# Designing a minibinder against a Paenibacillaceae response regulatory domain-containing protein

Target sequence: MKNSMTMPKIKVLIVEDDHLIAKRYQMILSKDEQIEFVGRASSGYEGTMLAALNKPDIILMDIELEDKQAGLRATSEILNYMPEIKIVILTVCETDDTVFRAFELGAMNYLLKNMPANAILDAVKDAYYDRPSLHANIAGKITREFKRIKTTEDSLLHNFYILTQLTPTELEVLELLMKDYTRQEICKLRHVEPSTLKSQINSILKKFNKSSVQEIVPALRELHIPQILSQRKGKQSLF

Starting binder sequence: MSEEEGRLRLYQAIARELEEAERFLERLYEERKAEGLGDEAEEVLALLERIRRETAEARATAEFYERLIAALRRARRRRQ

This is the structural model for those sequences.
Amino acid sequence: MKNSMTMPKIKVLIVEDDHLIAKRYQMILSKDEQIEFVGRASSGYEGTMLAALNKPDIILMDIELEDKQAGLRATSEILNYMPEIKIVILTVCETDDTVFRAFELGAMNYLLKNMPANAILDAVKDAYYDRPSLHANIAGKITREFKRIKTTEDSLLHNFYILTQLTPTELEVLELLMKDYTRQEICKLRHVEPSTLKSQINSILKKFNKSSVQEIVPALRELHIPQILSQRKGKQSLF
Amino acid sequence: MSEEEGRLRLYQAIARELEEAERFLERLYEERKAEGLGDEAEEVLALLERIRRETAEARATAEFYERLIAALRRARRRRQ
Repeated sequence: MKNSMTMPKIKVLIVEDDHLIAKRYQMILSKDEQIEFVGRASSGYEGTMLAALNKPDIILMDIELEDKQAGLRATSEILNYMPEIKIVILTVCETDDTVFRAFELGAMNYLLKNMPANAILDAVKDAYYDRPSLHANIAGKITREFKRIKTTEDSLLHNFYILTQLTPTELEVLELLMKDYTRQEICKLRHVEPSTLKSQINSILKKFNKSSVQEIVPALRELHIPQILSQRKGKQSLF
Repeated sequence: MSEEEGRLRLYQAIARELEEAERFLERLYEERKAEGLGDEAEEVLALLERIRRETAEARATAEFYERLIAALRRARRRRQ
């Protein structure tokens, strides 16, 4: 219920290309006297333009607009130039990896598009007032932990995260290094030139932010990574 | 399948909410007619007809996703 004296309205922009979904959110927003609908954009580009023109407090941003990356590009652009705007991501499912990338870019919250009206209104108000959101707490904690892990460099989880970033070729080279093959032996086994292997090892070292193989291999060996990699190859035969 | 199921649930929610709006507008239309407010009644009827079309669109979209999910499940079973 609006306080009749001086409460400012929360200005909300919707970025959504489906007219039924956009109308649903507009109808939901209209039920709360504290909220002012200030426009609807049907693309990430239009969303960025309307954010500059209408200066909303909150944007409800669909990630998948004109393409699967348009919502992320718009989020990045808006927060770079108008960082006071708070962006709430809209998604159809919780397992969308793009939600985690959106939090990395600075999105405030996310919502499942099918949530009831009161949950959507509460999420808008929580974002405006910087209050905890049930859905944002879990995703935000996961994102902050990945960022913290990257900065500590030697943590168990950091090393495992880096392994997920390696190409299949880099994993094969790393596996041979962990088995104590010499570079000459690796070149022979993999049928590559020494300059090619040097480039592959340098790419691995860069991803681990280390200067030598000796800084990487002992920690990974303690994590039983050779055994994990062997089990991954066995499961790959199912493909 | 979880994306398709998410879209099904979404359009089903849209349709249910629009159907609630239809019921409210149907009552409002009858009330305005009974009160002798014919011009207001005709405005309510015009809005009701628009909402009915949007409800039909949401239901048709939900039915499309129901059939898509069933077809994907059948295709998965044949491959197994």

Every structure and binding effect described here is a computational prediction, not a measurement.

## The margins of the interface

The first candidate is Ile51Thr, on the binder's second helix, where isoleucine only grazes target Lys23. Owing to this replacement, the complex is predicted to strengthen, and Thr51 is carried forward. The threonine makes no lasting contact with the target, so the contacts do not explain the gain.

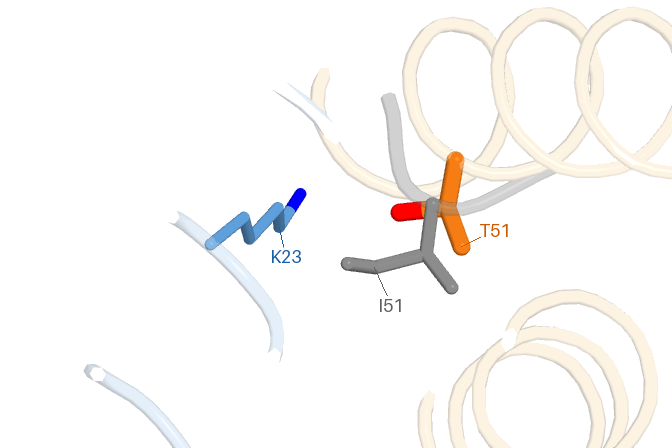
Ile51Thr near target Lys23, with the old side chain in gray, the new one in orange and the target in blue. The close-ups each come from a single predicted structure, whose polar contacts are dashed; the text counts only contacts that most of the models share.

Leu25Ile changes a first-helix residue with no steady target partner. Given this replacement, the binder is expected to bind much like the best design so far, and Leu25 stays. Ile25 also makes no contact, and although binder Arg50 no longer sits near the like charge of target Lys23, no benefit shows.

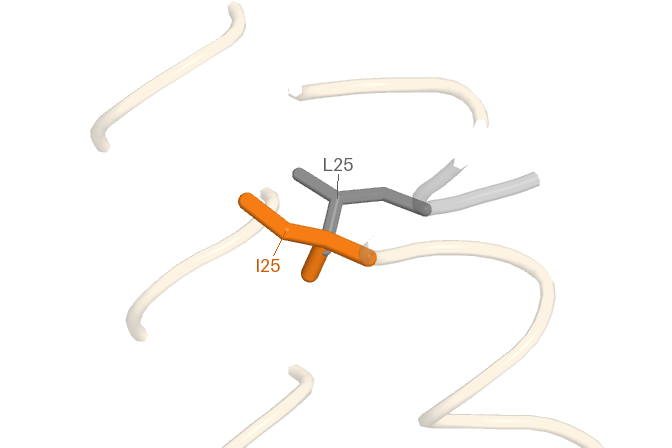
Leu25Ile, with no target residue close enough to draw.

## The first helix's binding face and its neighbors

Glu3Arg/Tyr11Leu alters a glutamate that rests on target Val92, near the like-charged Glu64, and a tyrosine that hydrogen-bonds to target Asp18 and touches Ile21. The pair leaves the predicted hold far looser than that of the best design so far, and is dropped. The binder can no longer be placed reliably. Leucine cannot make the tyrosine's hydrogen bond, which may matter, but either replacement could be responsible.

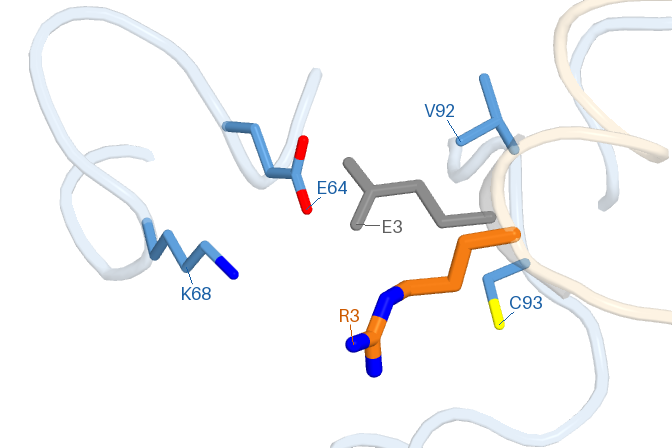
Glu3Arg laid onto the earlier pose, with target Glu64, Lys68, Val92 and Cys93.

Glu3Phe/Ile14Tyr changes the same glutamate along with Ile14, which nestles among target Leu20, Ile21 and Arg24. Carrying both, the binder is predicted to bind far worse, so neither is kept. No dependable arrangement emerges. A tyrosine ring may be too bulky for the isoleucine's niche, though Phe3 could also contribute.

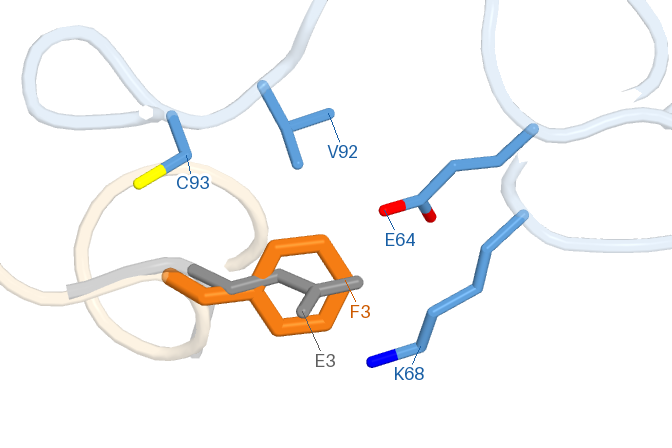
Glu3Phe laid onto the earlier pose, with target Glu64, Lys68, Val92 and Cys93.

In Gly6Asn/Arg9Phe/Glu17Ile, the glycine and arginine brush target Val92 and Asn114 respectively, while the glutamate forms a salt bridge with target Arg24. The prediction flags a possible large loss of affinity, and the candidate is set aside. Its position on the target is uncertain. Removing the charge that pairs with Arg24 is one plausible cause, and crowding at binder position 6 is another.

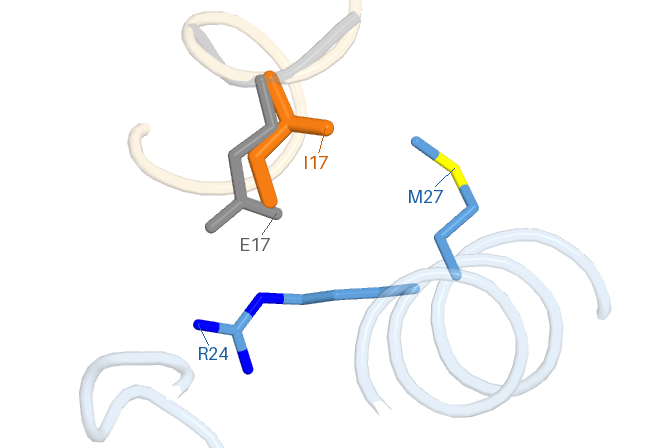
Glu17Ile laid onto the earlier pose, with target Arg24 and Met27.

Leu10Gln/Leu18Glu replaces one leucine lodged against target Ile21, Lys113 and Asn114, and another that skims target Lys23. Grafting these onto the best design so far greatly loosens its modelled grip, and both leucines stay. There is no trustworthy pose to inspect, but a polar amide at position 10 would probably be costly to bury against target Ile21.

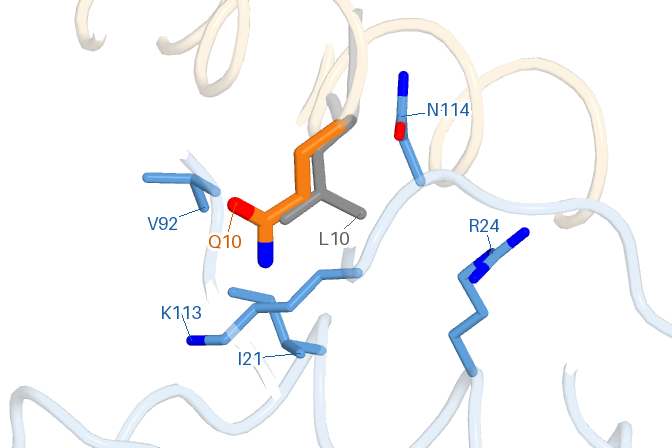
Leu10Gln laid onto the earlier pose, with target Ile21, Arg24, Val92, Lys113 and Asn114.

Leu10Glu/Leu18Val/Glu54Ser changes those leucines and second-helix Glu54, which lies against target Leu20 and salt-bridges to Lys23. With these replacements, the computed complex weakens sharply, and none is retained. Placement is again unreliable. Burying a charge and removing a salt bridge could each hurt, and their effects cannot be separated here.

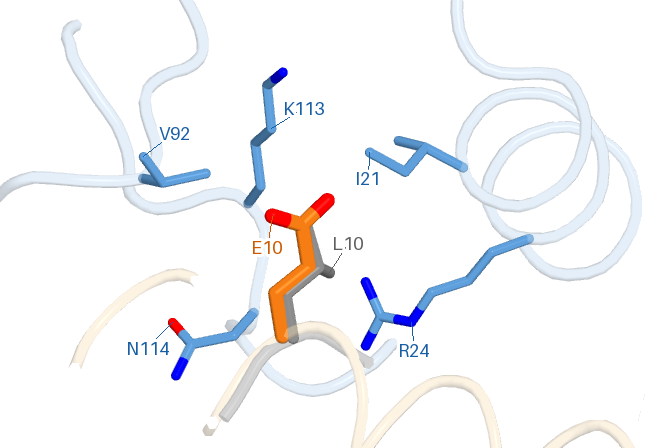
Leu10Glu laid onto the earlier pose, with target Ile21, Arg24, Val92, Lys113 and Asn114.

Arg7Ala/Ile14Leu/Glu54Ala involves an arginine that pairs with target Glu64 and leans on Val92, the isoleucine beside target Leu20, and the glutamate paired with target Lys23. Given this set, the binder is expected to bind far worse, so it is discarded. No convincing complex is found. The alanines cannot form salt bridges, and leucine branches differently from isoleucine, so both charge and fit may suffer.

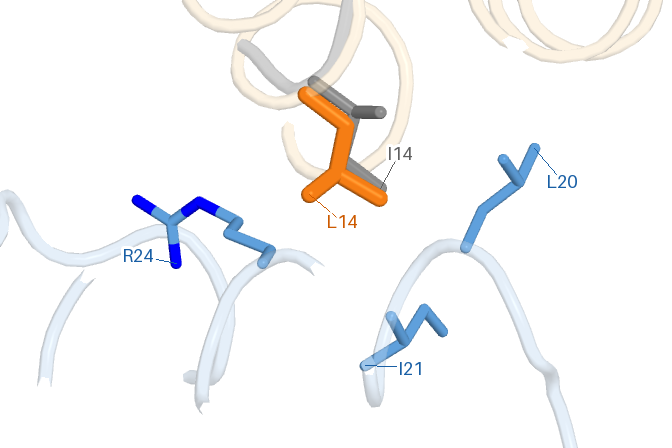
Ile14Leu laid onto the earlier pose, with target Leu20, Ile21 and Arg24.

Glu3Asp/Ile14Arg/Glu17Gln shortens the acid near target Glu64 and changes both residues resting on target Arg24. It leaves the predicted hold much looser and is not adopted. The pose is unresolved, but adding a positive charge beside Arg24 while neutralizing its partner could well turn attraction into repulsion.

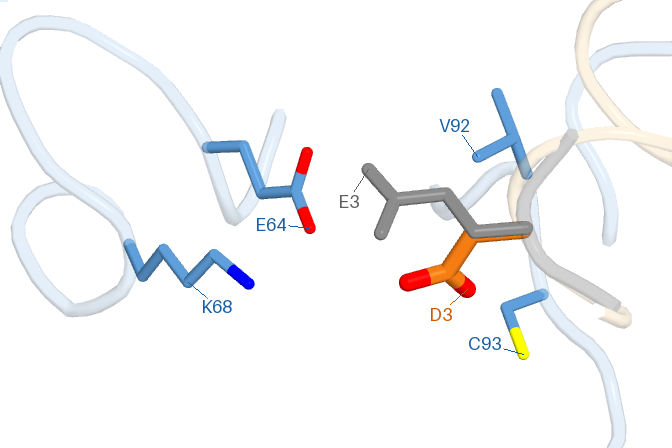
Glu3Asp laid onto the earlier pose, with target Glu64, Lys68, Val92 and Cys93.

## Around target Asn114 and Met27

Arg9Glu/Ala21Tyr replaces an arginine that just reaches target Asn114 and an alanine with no regular contact. Carrying this pair, the binder is predicted to bind better than the best design so far, and takes its place. Glu9 hydrogen-bonds to target Asn114, Tyr21 settles on target Met27, and binder Leu18 now presses against target Lys23. The broader interface probably helps, though neither replacement is tested alone.

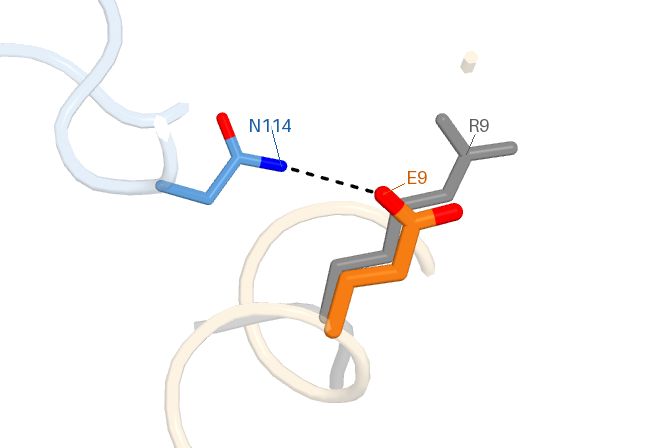
Arg9Glu beside target Asn114.

Leu10Ile/Leu47Trp changes the leucine against target Ile21, Lys113 and Asn114, plus a second-helix leucine with no steady target contact. The prediction flags a possible affinity loss, so the pair is dropped. Ile10 keeps those partners and adds target Val92, but binder Glu3 loses Val92 and binder Tyr11 loses Ile21. Isoleucine's branching near the backbone may shift the helix, or the large tryptophan may disturb the binder's own packing.

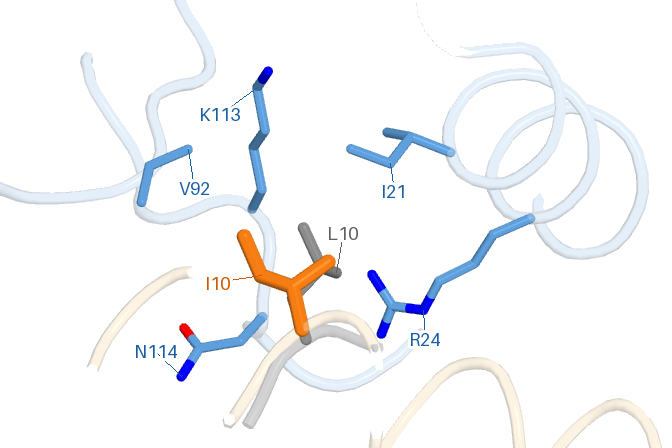
Leu10Ile among target Ile21, Arg24, Val92, Lys113 and Asn114.

## Charges at target Lys23 and beyond the interface

Glu54Asp shortens the acid that touches target Leu20 and both lies along and salt-bridges to target Lys23. Grafting it onto the best design so far leaves the modelled grip about the same, and Glu54 stays. Aspartate keeps the bridge and the Leu20 contact but stops packing against Lys23, suggesting that this extra packing matters little.

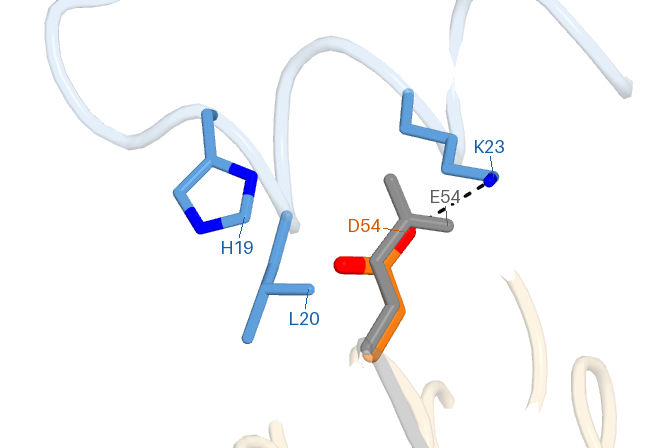
Glu54Asp with target His19, Leu20 and Lys23.

Lys33Arg affects a first-helix residue that does not engage the target. With it, the predicted complex is about as stable as before, and Lys33 remains. Arginine keeps the charge and likewise finds no target partner, which probably explains the indifference.

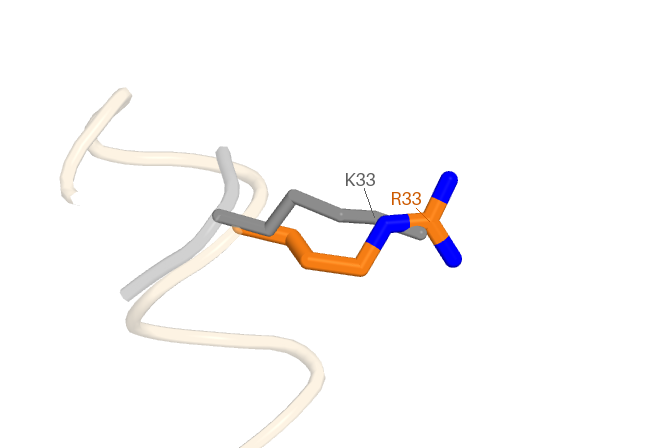
Lys33Arg, with no target residue near enough to show.

## The target loops at Glu64, Val92 and Asn114

Gly6Ala/Ala13Ile/Phe24Trp enlarges a glycine that lightly touches target Val92 and Asn114, and two residues without steady contacts. Given these replacements, the binder is expected to bind better, and all three are carried forward. Ala6 now sits on target Val92, which binder Glu3 releases, and Ile13 meets target Asn114, while Trp24 stays clear of the target. Closer packing and alanine's greater preference for helices may both help, but no single replacement can be credited.

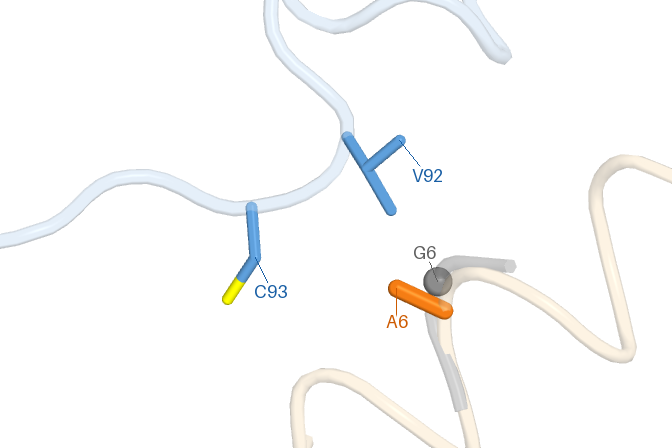
Gly6Ala beside target Val92 and Cys93.

Arg7Met/Glu9Val/Glu57Asp changes the salt-bridge partner of target Glu64, the hydrogen-bond partner of target Asn114, and a second-helix glutamate that hydrogen-bonds to target His19 and rests on Leu20. The set leaves the predicted hold looser and is rejected. Met7 retains only target Val92, while Val9 and Asp57 merely graze Asn114 and Leu20 respectively. Binder Glu54 picks up a hydrogen bond to His19, apparently too little to offset the combined losses.

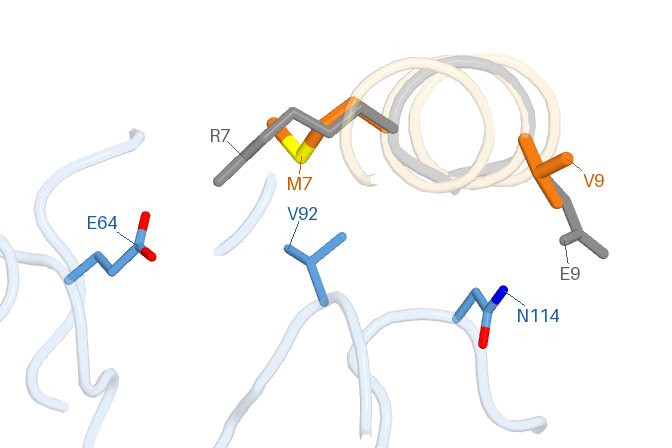
Arg7Met/Glu9Val with target Glu64, Val92 and Asn114.

Arg7Leu changes only the arginine that contacts target Glu64 and Val92. Carrying it, the binder is predicted to bind like the best design so far, which keeps Arg7. Leucine gives up the salt bridge but still covers Val92, so the bridge seems dispensable when that packing remains.

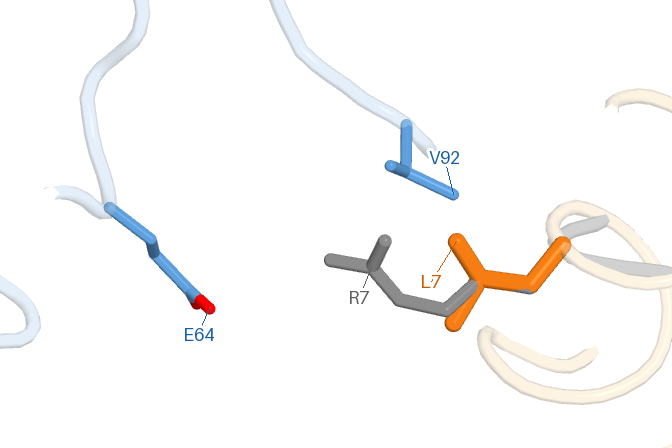
Arg7Leu with target Glu64 and Val92.

Ala6Glu/Leu10Ile replaces the alanine on target Val92 and the leucine against target Ile21, Lys113 and Asn114. The computed result flags a possible drop in affinity, and neither is kept. Both positions hold their partners, with Glu6 adding target Cys93 and Ile10 adding Val92, so the contacts do not explain the decline. Both candidates containing Ile10 fare worse, hinting at a preference for leucine, although each has a second replacement.

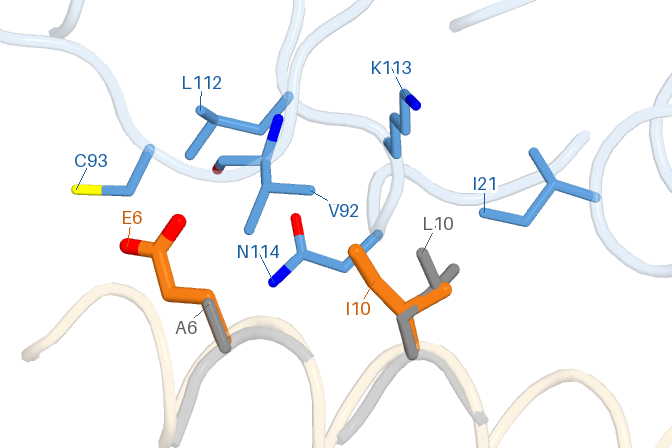
Ala6Glu/Leu10Ile with target Ile21, Val92, Cys93, Leu112, Lys113 and Asn114.

Glu9Ser shortens the residue that hydrogen-bonds to target Asn114. Grafting it on leaves the predicted grip essentially unchanged, and Glu9 stays. Serine scarcely reaches Asn114, so that bond appears to add little. By inference, the earlier Arg9Glu/Ala21Tyr gain may owe more to Tyr21 or to removing Arg9.

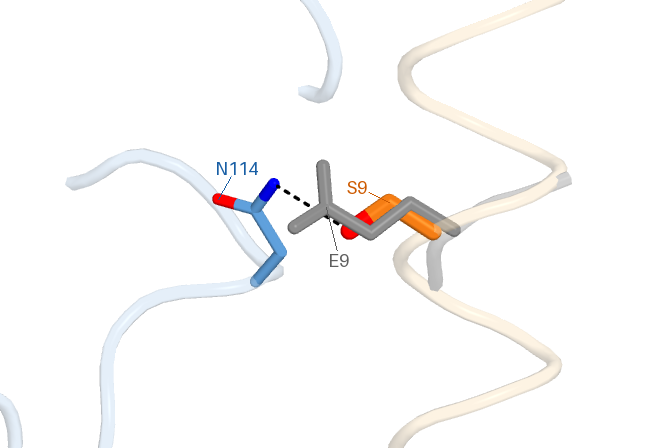
Glu9Ser beside target Asn114.

## The whole interface

The best design overall carries Gly6Ala/Arg9Glu/Ala13Ile/Ala21Tyr/Phe24Trp/Ile51Thr. It is predicted to bind far better than the starting binder, with a confidently modelled interface.

Final binder sequence: MSEEEARLELYQIIARELEEYERWLERLYEERKAEGLGDEAEEVLALLERTRRETAEARATAEFYERLIAALRRARRRRQ

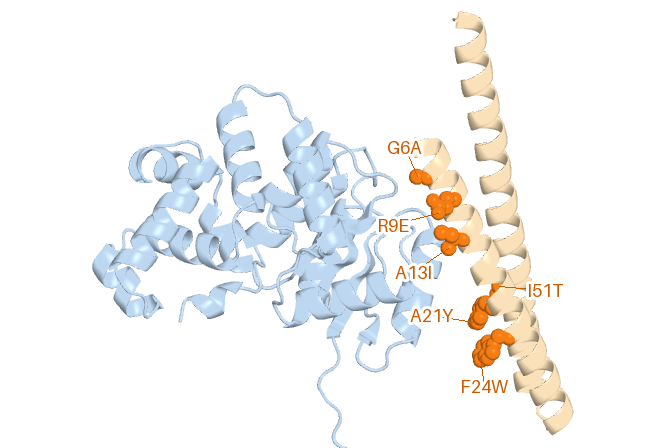
The final complex, with the target in pale blue, the binder in pale orange and the side chains that differ from the start as orange spheres.

The predictions favor a hydrophobic center, with binder Leu10 and Ile14 covering the target's Leu20 and Ile21 patch, and Tyr11 alongside offering a hydrogen bond to target Asp18. Acidic binder residues border it: Glu17 for target Arg24, glutamate or aspartate at 54 for target Lys23, and Glu57 for target His19.

At the edges, the favored design adds packing through a small Ala6 on target Val92, a branched Ile13 on target Asn114 and an aromatic Tyr21 on target Met27. Binder position 7 accepts arginine or leucine, and position 9 accepts glutamate or serine.

The predictions argue against polar residues or isoleucine at binder position 10, against tyrosine, arginine or even leucine at 14, and against stripping several polar contacts at once. All of these warnings come from combined replacements, so the share of any one position remains an inference.